The target is the insertion element IS150 protein InsJ-like helix-turn-helix domain-containing protein from Lachnospiraceae.

Target sequence: MSRKSKIDAVKKVEIVEQYLNGELSQKGAAKMCGVNKRSVQDWIRIYKTDGPESLLSPKTNKRYSKELKLQAVHAYLSGEGSLDEICVKFGIRQHSQLSSWIKAYNEGKN

Starting antibody Fv, numbered sequentially along each chain: VH: QVQLQESGPGLVKPSQTLSLTCSFSGFSFSTSSLGAGWIRQPSGKGLEWLAHILFFGGTQYNPSLKSRLTISKDTSKNQVSLKITSVTAADTAVYFCAHEGDNPGVLDYWGQGTLVTVSS VL: DIQMTQSTSSLSASVGDRVTITCRASQSIDDDLNWYQQKPGKAVKLLIYYADNLQSGVPSRFSGSGSGTDYTLTISSLQQEDFATYFCQQALNMRFTFGQGTKLEIK

Computed backbone of the complex, before any changes:
Amino acid sequence: MSRKSKIDAVKKVEIVEQYLNGELSQKGAAKMCGVNKRSVQDWIRIYKTDGPESLLSPKTNKRYSKELKLQAVHAYLSGEGSLDEICVKFGIRQHSQLSSWIKAYNEGKN
Amino acid sequence: QVQLQESGPGLVKPSQTLSLTCSFSGFSFSTSSLGAGWIRQPSGKGLEWLAHILFFGGTQYNPSLKSRLTISKDTSKNQVSLKITSVTAADTAVYFCAHEGDNPGVLDYWGQGTLVTVSS
Amino acid sequence: DIQMTQSTSSLSASVGDRVTITCRASQSIDDDLNWYQQKPGKAVKLLIYYADNLQSGVPSRFSGSGSGTDYTLTISSLQQEDFATYFCQQALNMRFTFGQGTKLEIK
């Protein structure tokens, strides 16, 4: 809810990207942010499975199976409904999650 | 249970493009697939990481080889592929694919490897 | 880049021996160190992750220890099936840097 939460989310993305580039360890990130290593690992898991936009969302507790993600992406690309209709059908909380999965799917296919 | 199988050409001539495919079978993404990647091992030598693809689609490459590497995935076929351009004898190796499970940076399942020889 | 060094390339031992294999990182890796077992013609097997966590299905005779730059893999009572090559790997970042390997041979 607060502006502090949005600023913290952008910091999470920056921290994970420093880790991916080899500039920061999981433990180093935990010390820098004043959190435990498990919290940093959770940010990395979310980033790797759902992309950076998923860390910017305040409600990332729900984990979607890879099978569900693929089914939703294929349903959209096959013209089975709008983003909103697909999100409702598959229990996806935010359009941006489905949009990011579609983007990742298309880029991985490149 | 995740099982990985590499497929490649066996023999490739210098200057050609090497194409490798990793097929997942029994694949489970129940909570814990972060990505997959490629590692190679020249005869009698150590392991060298080549490339990694994240399940959202992001890619990472070994910087010393990046200009020659392309990793991709085809989720409908349950496959990850690697291309290496302009091969030389230095690219002769056993090529492994490996799965990154739920723990970041941990390669929990590997294939058996496929030998690729670059020779005239 | 982080370099991983296994100073011993080959180690001879007998069934029943306690064996220790070492790995050194060129900088502190904060316990982000994994151990793998490789046998010819077989898929590489994860043994230990994050320095001291035993992977599911791996026998309890395997253990890991260390911190900072220096890490060890210990086999408390060597079995016939443990003769293999062992690699360490840093997990600090996505570069997946490996040690050169230590081959464990029958004495």

All structures and binding effects described here are predictions from modelled interfaces, not measurements.

If the mutation of VH glutamate 100 to aspartate is introduced into CDR-H3, binding is predicted to weaken sharply. In the starting Fv, which remains the baseline, VH Glu100 lies against target Lys48 and forms a salt bridge with it. The variant cannot be placed reliably on the target. Aspartate keeps the charge but is one methylene shorter, so reach probably matters here.

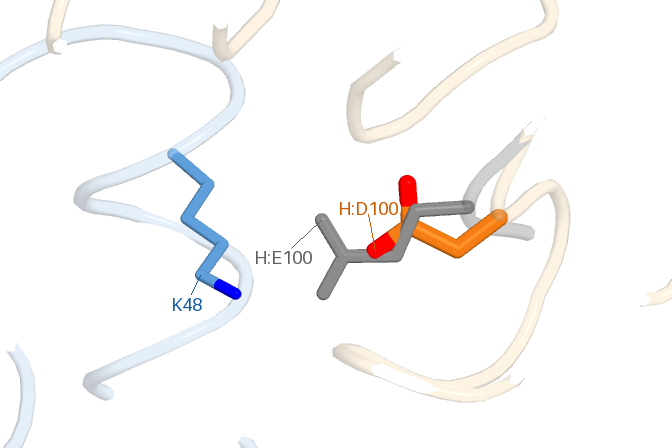
VH glutamate 100 to aspartate, overlaid on the baseline pose beside target Lys48, with the old side chain gray, the new one orange and the target blue. Here and below, any dashes link polar atoms that lie close in one sampled model; some don't hold up in repeat predictions, and the text doesn't count them.

With VH aspartate 102 mutated to asparagine, the binder is expected to grip the target more tightly, and this design becomes the baseline. Both versions of this CDR-H3 residue hydrogen-bond to target Arg45 through the backbone. The neutral amide replaces a salt bridge to that arginine with a hydrogen bond and closer packing, apparently a favorable exchange in this setting.

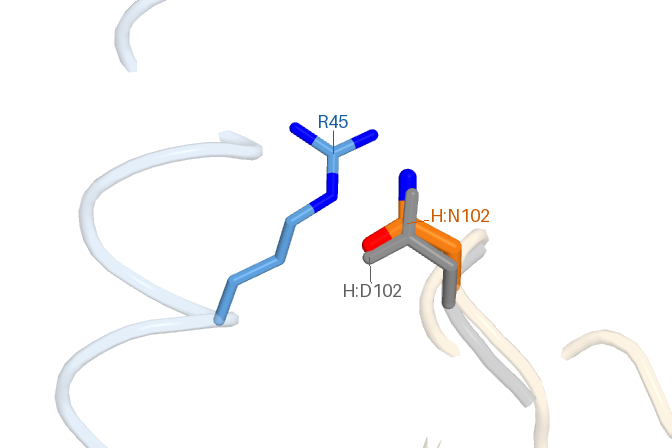
VH aspartate 102 to asparagine, with target Arg45.

It seems from the models that the VH asparagine 102 to glutamate variant binds less strongly than the baseline. Only the backbone hydrogen bond to target Arg45 survives, suggesting that the longer side chain fits poorly despite its complementary charge. VH Asn102 is retained.

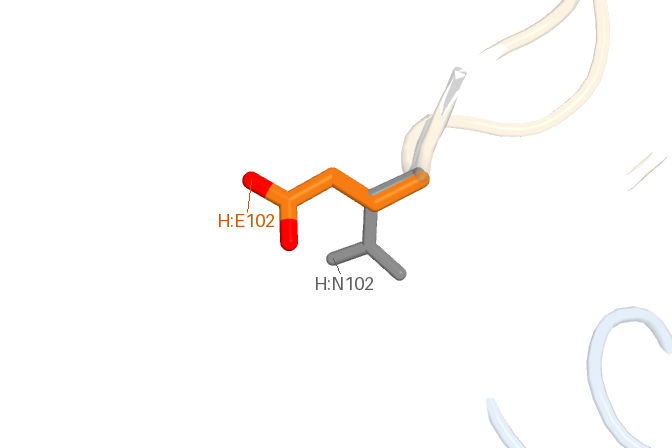
VH asparagine 102 to glutamate, with no target residue near enough to be drawn.

As a result of mutating VL aspartate 32 to glutamate, predicted affinity is gained. This CDR-L1 residue gives up a salt bridge with target Lys37, settles against target Ser25 and Gln26, and hydrogen-bonds to the latter's backbone. Neighboring VL Asp31 also meets target Lys27. The added length plausibly brings the carboxylate within reach of the target backbone, and the mutation is carried forward.

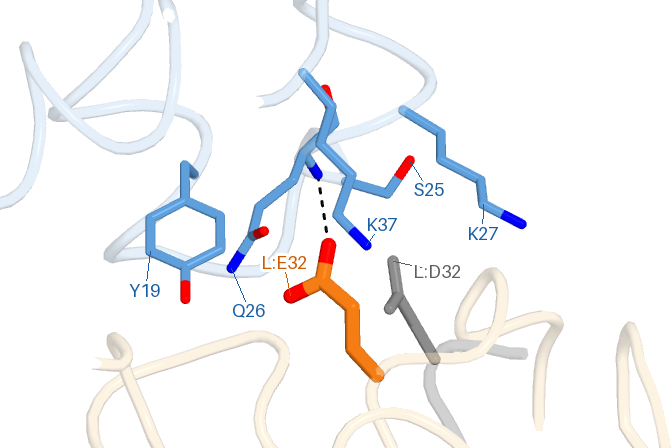
VL aspartate 32 to glutamate, with target Ser25, Gln26, Lys27 and Lys37.

Under the mutation of VH serine 32 to asparagine, computed affinity holds steady. The CDR-H1 serine has no consistent partner, and asparagine only grazes target Val88 through Gly91. Elsewhere, VL Met94 loses a backbone hydrogen bond with target Leu20 at no evident net cost. The baseline keeps serine.

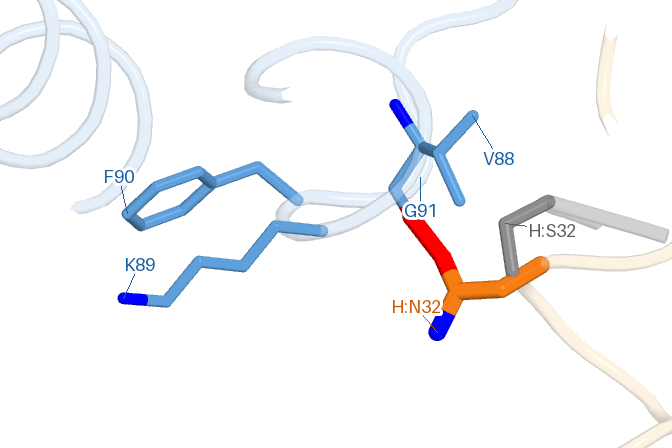
VH serine 32 to asparagine, with target Val88, Lys89, Phe90 and Gly91.

If VH leucine 54 were mutated to tryptophan, predicted binding would be essentially untouched. The CDR-H2 leucine rests against target Lys48, while the larger indole also reaches target Leu20 and Tyr47. However, the pose shifts: VH Phe56 loses its packing against target Tyr47 and Lys48, and VL Ala91 loses a backbone hydrogen bond to target Tyr19. Gains and losses appear to cancel, and leucine stays.

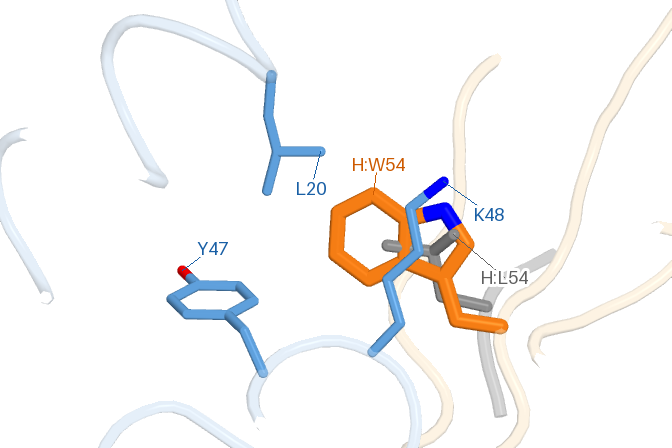
VH leucine 54 to tryptophan, with target Leu20, Tyr47 and Lys48.

If VH phenylalanine 56 is mutated to leucine, binding is expected to weaken greatly. This CDR-H2 phenylalanine lies across target Tyr47, Lys48, Asp50, Gly51 and Pro52, and its backbone pairs with that of Lys48. The leucine design yields no dependable pose and is set aside. A smaller, branched side chain probably cannot cover this patch as the flat ring does.

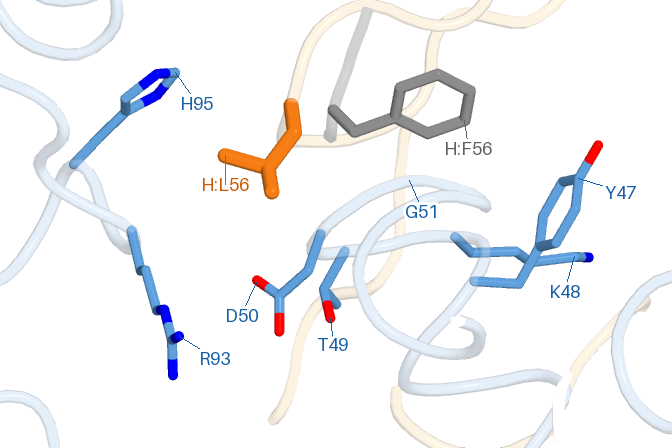
VH phenylalanine 56 to leucine, overlaid on the baseline pose near target Tyr47 through Gly51.

The form of the binder combining VL aspartate 30 to leucine with VL glutamate 32 to asparagine is predicted to grip far less tightly. In the baseline, VL Asp30 hydrogen-bonds to target Ser25 and VL Glu32 to the backbone of target Gln26, whereas the variant has no well-defined placement. Removing two carboxylates plausibly leaves CDR-L1 mismatched to this polar surface, although neither mutation can be blamed alone. Both acids are kept.

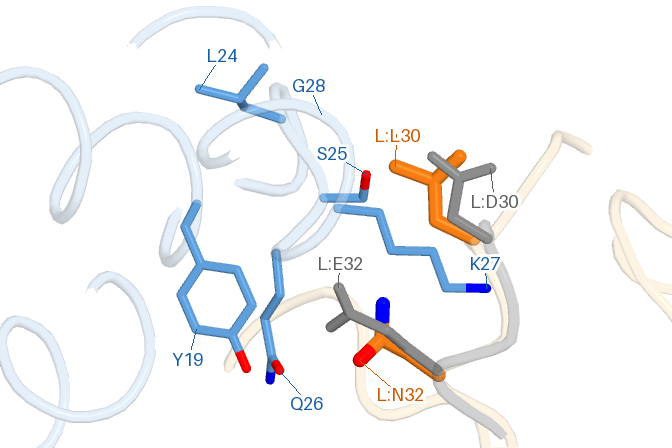
VL aspartate 30 to leucine and VL glutamate 32 to asparagine, overlaid on the baseline pose near target Ser25, Gln26 and Lys27.

The design pairing VH leucine 34 to tryptophan with VL glutamate 32 to asparagine seems, as modelled, to bind far less strongly than the baseline. VH Leu34 in CDR-H1 normally sits against target Arg45 and Lys48, while VL Glu32 engages target Ser25 and Gln26. No trustworthy pose emerges, and the baseline stands. The asparagine shared with the preceding design is a suspect, but crowding by the indole could also contribute.

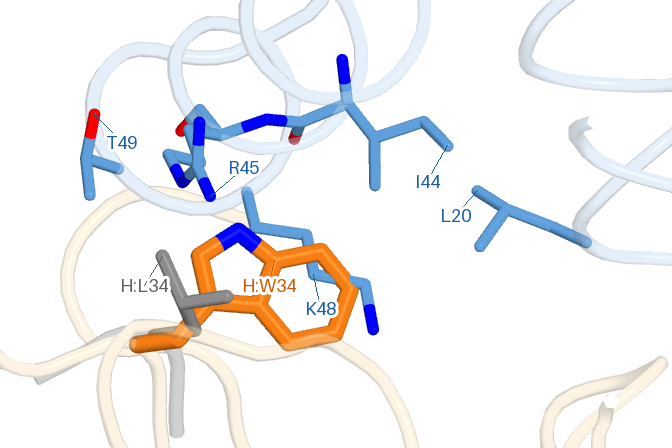
VH leucine 34 to tryptophan, overlaid on the baseline pose near target Ile44, Arg45, Lys48 and Thr49.

As a result of mutating VH phenylalanine 55 to leucine, computed affinity is gained, giving a new baseline. Either residue at this CDR-H2 position makes a main-chain hydrogen bond with target Lys48 and leans on target Thr49. The contacts therefore do not explain the improvement.

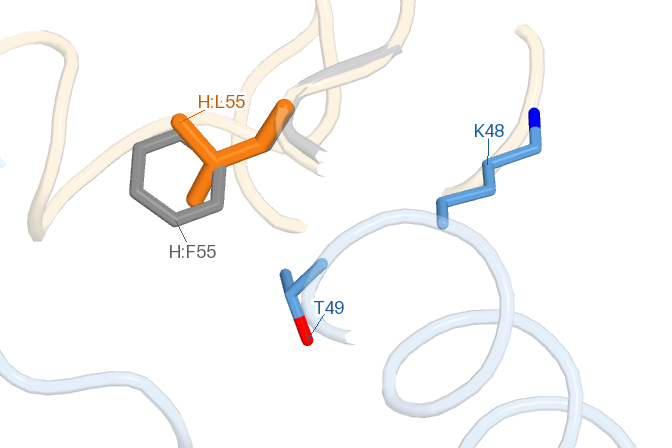
VH phenylalanine 55 to leucine, with target Lys48 and Thr49.

Under the mutations of VH glycine 105 to asparagine and VL asparagine 93 to glycine, predicted affinity goes up. In CDR-H3, the glycine only skims target Tyr19 and Lys48, whereas VH Asn105 hydrogen-bonds to both and lies against the tyrosine. In CDR-L3, VL Gly93 trades contact with target Asn21 and Gly22 for a main-chain hydrogen bond with target Tyr19, perhaps aided by glycine's flexibility. VL Asp30 also gains a salt bridge with target Lys27, and VL Tyr50 gains packing against target Gln26. The two contributions cannot be separated, and both mutations enter the baseline.

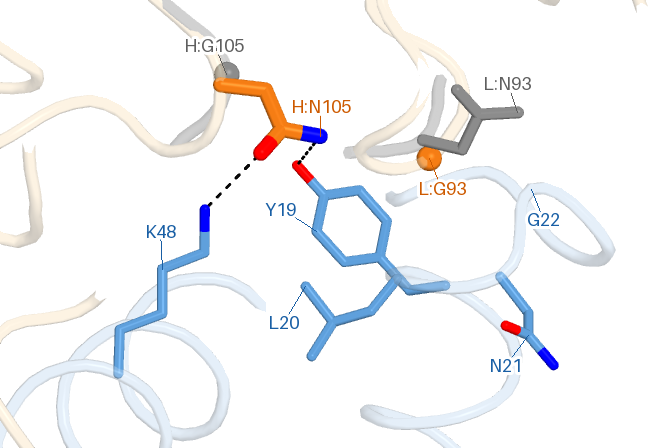
VH glycine 105 to asparagine and VL asparagine 93 to glycine, with target Tyr19, Asn21, Gly22 and Lys48.

If VH leucine 34 were mutated to phenylalanine and VL tyrosine 50 to aspartate, binding would be expected to suffer. The phenylalanine keeps leucine's contacts with target Arg45 and Lys48 and adds Thr49, while VH Pro104 reaches target Gln26 and Gln41. In CDR-L2, aspartate replaces tyrosine's hydrogen bond and packing at target Gln26 with a salt bridge to target Lys37. Either the lost tyrosine or the added bulk in VH may outweigh the new contacts, and neither mutation is kept.

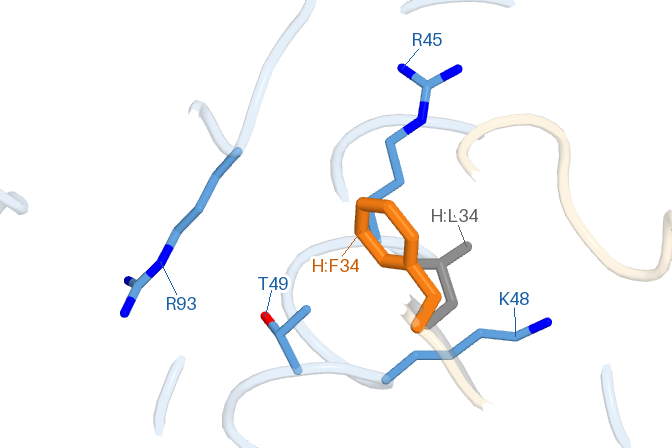
VH leucine 34 to phenylalanine, with target Arg45, Lys48 and Thr49.

If the mutations VH serine 30 to glycine and VH leucine 55 to tyrosine are introduced, predicted binding stays about the same. The first, in CDR-H1, goes from no stable contact to a faint one with target Val88. The second preserves the backbone bond to target Lys48 and the contact with target Thr49. The baseline is unchanged.

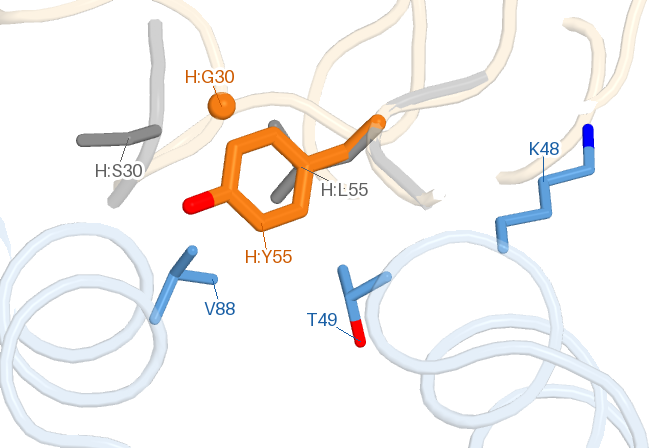
VH serine 30 to glycine and VH leucine 55 to tyrosine, with target Lys48, Thr49 and Val88.

The VH serine 32 to asparagine form of the current baseline is computed to grip the target about as tightly. Neither residue holds a lasting contact, consistent with a position outside the main interface, and serine again stays.

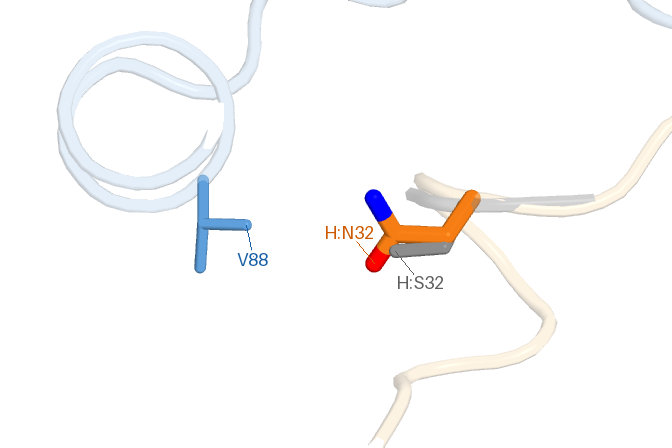
VH serine 32 to asparagine, with target Val88.

It seems from the predictions that the VH asparagine 102 to aspartate variant binds about as strongly as the baseline. Aspartate swaps a hydrogen bond to target Arg45 for a salt bridge while keeping the backbone bond and the packing. It lacks that packing in the starting Fv, which may explain why asparagine has an advantage there but not here. VH Asn102 remains.

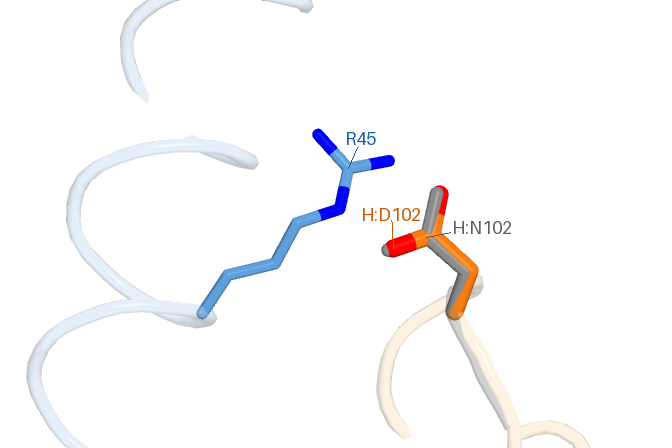
VH asparagine 102 to aspartate, with target Arg45.

Under the mutation of VL methionine 94 to leucine, modelled affinity holds steady. Both CDR-L3 residues nestle against target Leu20 and share a main-chain hydrogen bond with it, so either hydrophobic side chain appears adequate. Methionine is retained.

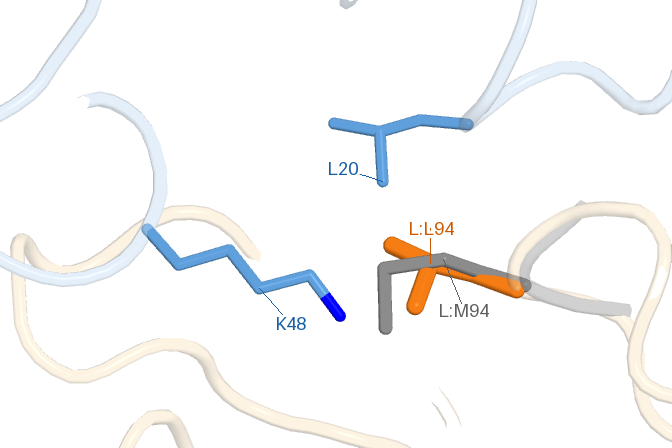
VL methionine 94 to leucine, with target Leu20 and Lys48.

The best design overall carries VH phenylalanine 55 to leucine, VH aspartate 102 to asparagine, VH glycine 105 to asparagine, VL aspartate 32 to glutamate and VL asparagine 93 to glycine. It is predicted to bind far better than the starting Fv, through a confidently modelled interface.

Its sequence is: VH: QVQLQESGPGLVKPSQTLSLTCSFSGFSFSTSSLGAGWIRQPSGKGLEWLAHILLFGGTQYNPSLKSRLTISKDTSKNQVSLKITSVTAADTAVYFCAHEGNNPNVLDYWGQGTLVTVSS VL: DIQMTQSTSSLSASVGDRVTITCRASQSIDDELNWYQQKPGKAVKLLIYYADNLQSGVPSRFSGSGSGTDYTLTISSLQQEDFATYFCQQALGMRFTFGQGTKLEIK

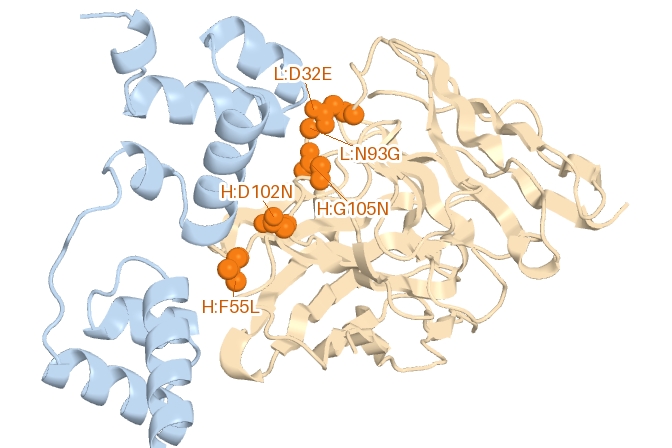
The whole final complex, with the target pale blue, the binder pale orange and the side chains that differ from the start as orange spheres.

The predictions favor a binder that surrounds target Lys48 and its neighbors, with a full-length glutamate at VH 100 and an aromatic ring at VH 56. Leucine serves well at VH 34, 54 and 55. Target Arg45 is best met by a short polar residue at VH 102, either asparagine or, in the final background, aspartate. Around target Tyr19, the favored combination is VH Asn105 with VL Gly93, while target Leu20 accepts methionine or leucine at VL 94. The polar stretch from target Ser25 to Lys27 is well matched by VL Asp30, Asp31, Glu32 and Tyr50.

The predictions disfavor shortening VH Glu100, replacing VH Phe56 with leucine and lengthening VH 102 to glutamate. On the evidence of paired mutations only, they also caution against removing the acids at VL 30 and 32, enlarging VH Leu34 and replacing VL Tyr50 with aspartate. An extra contact or salt bridge does not by itself raise predicted affinity, particularly when it displaces existing packing or hydrogen bonds.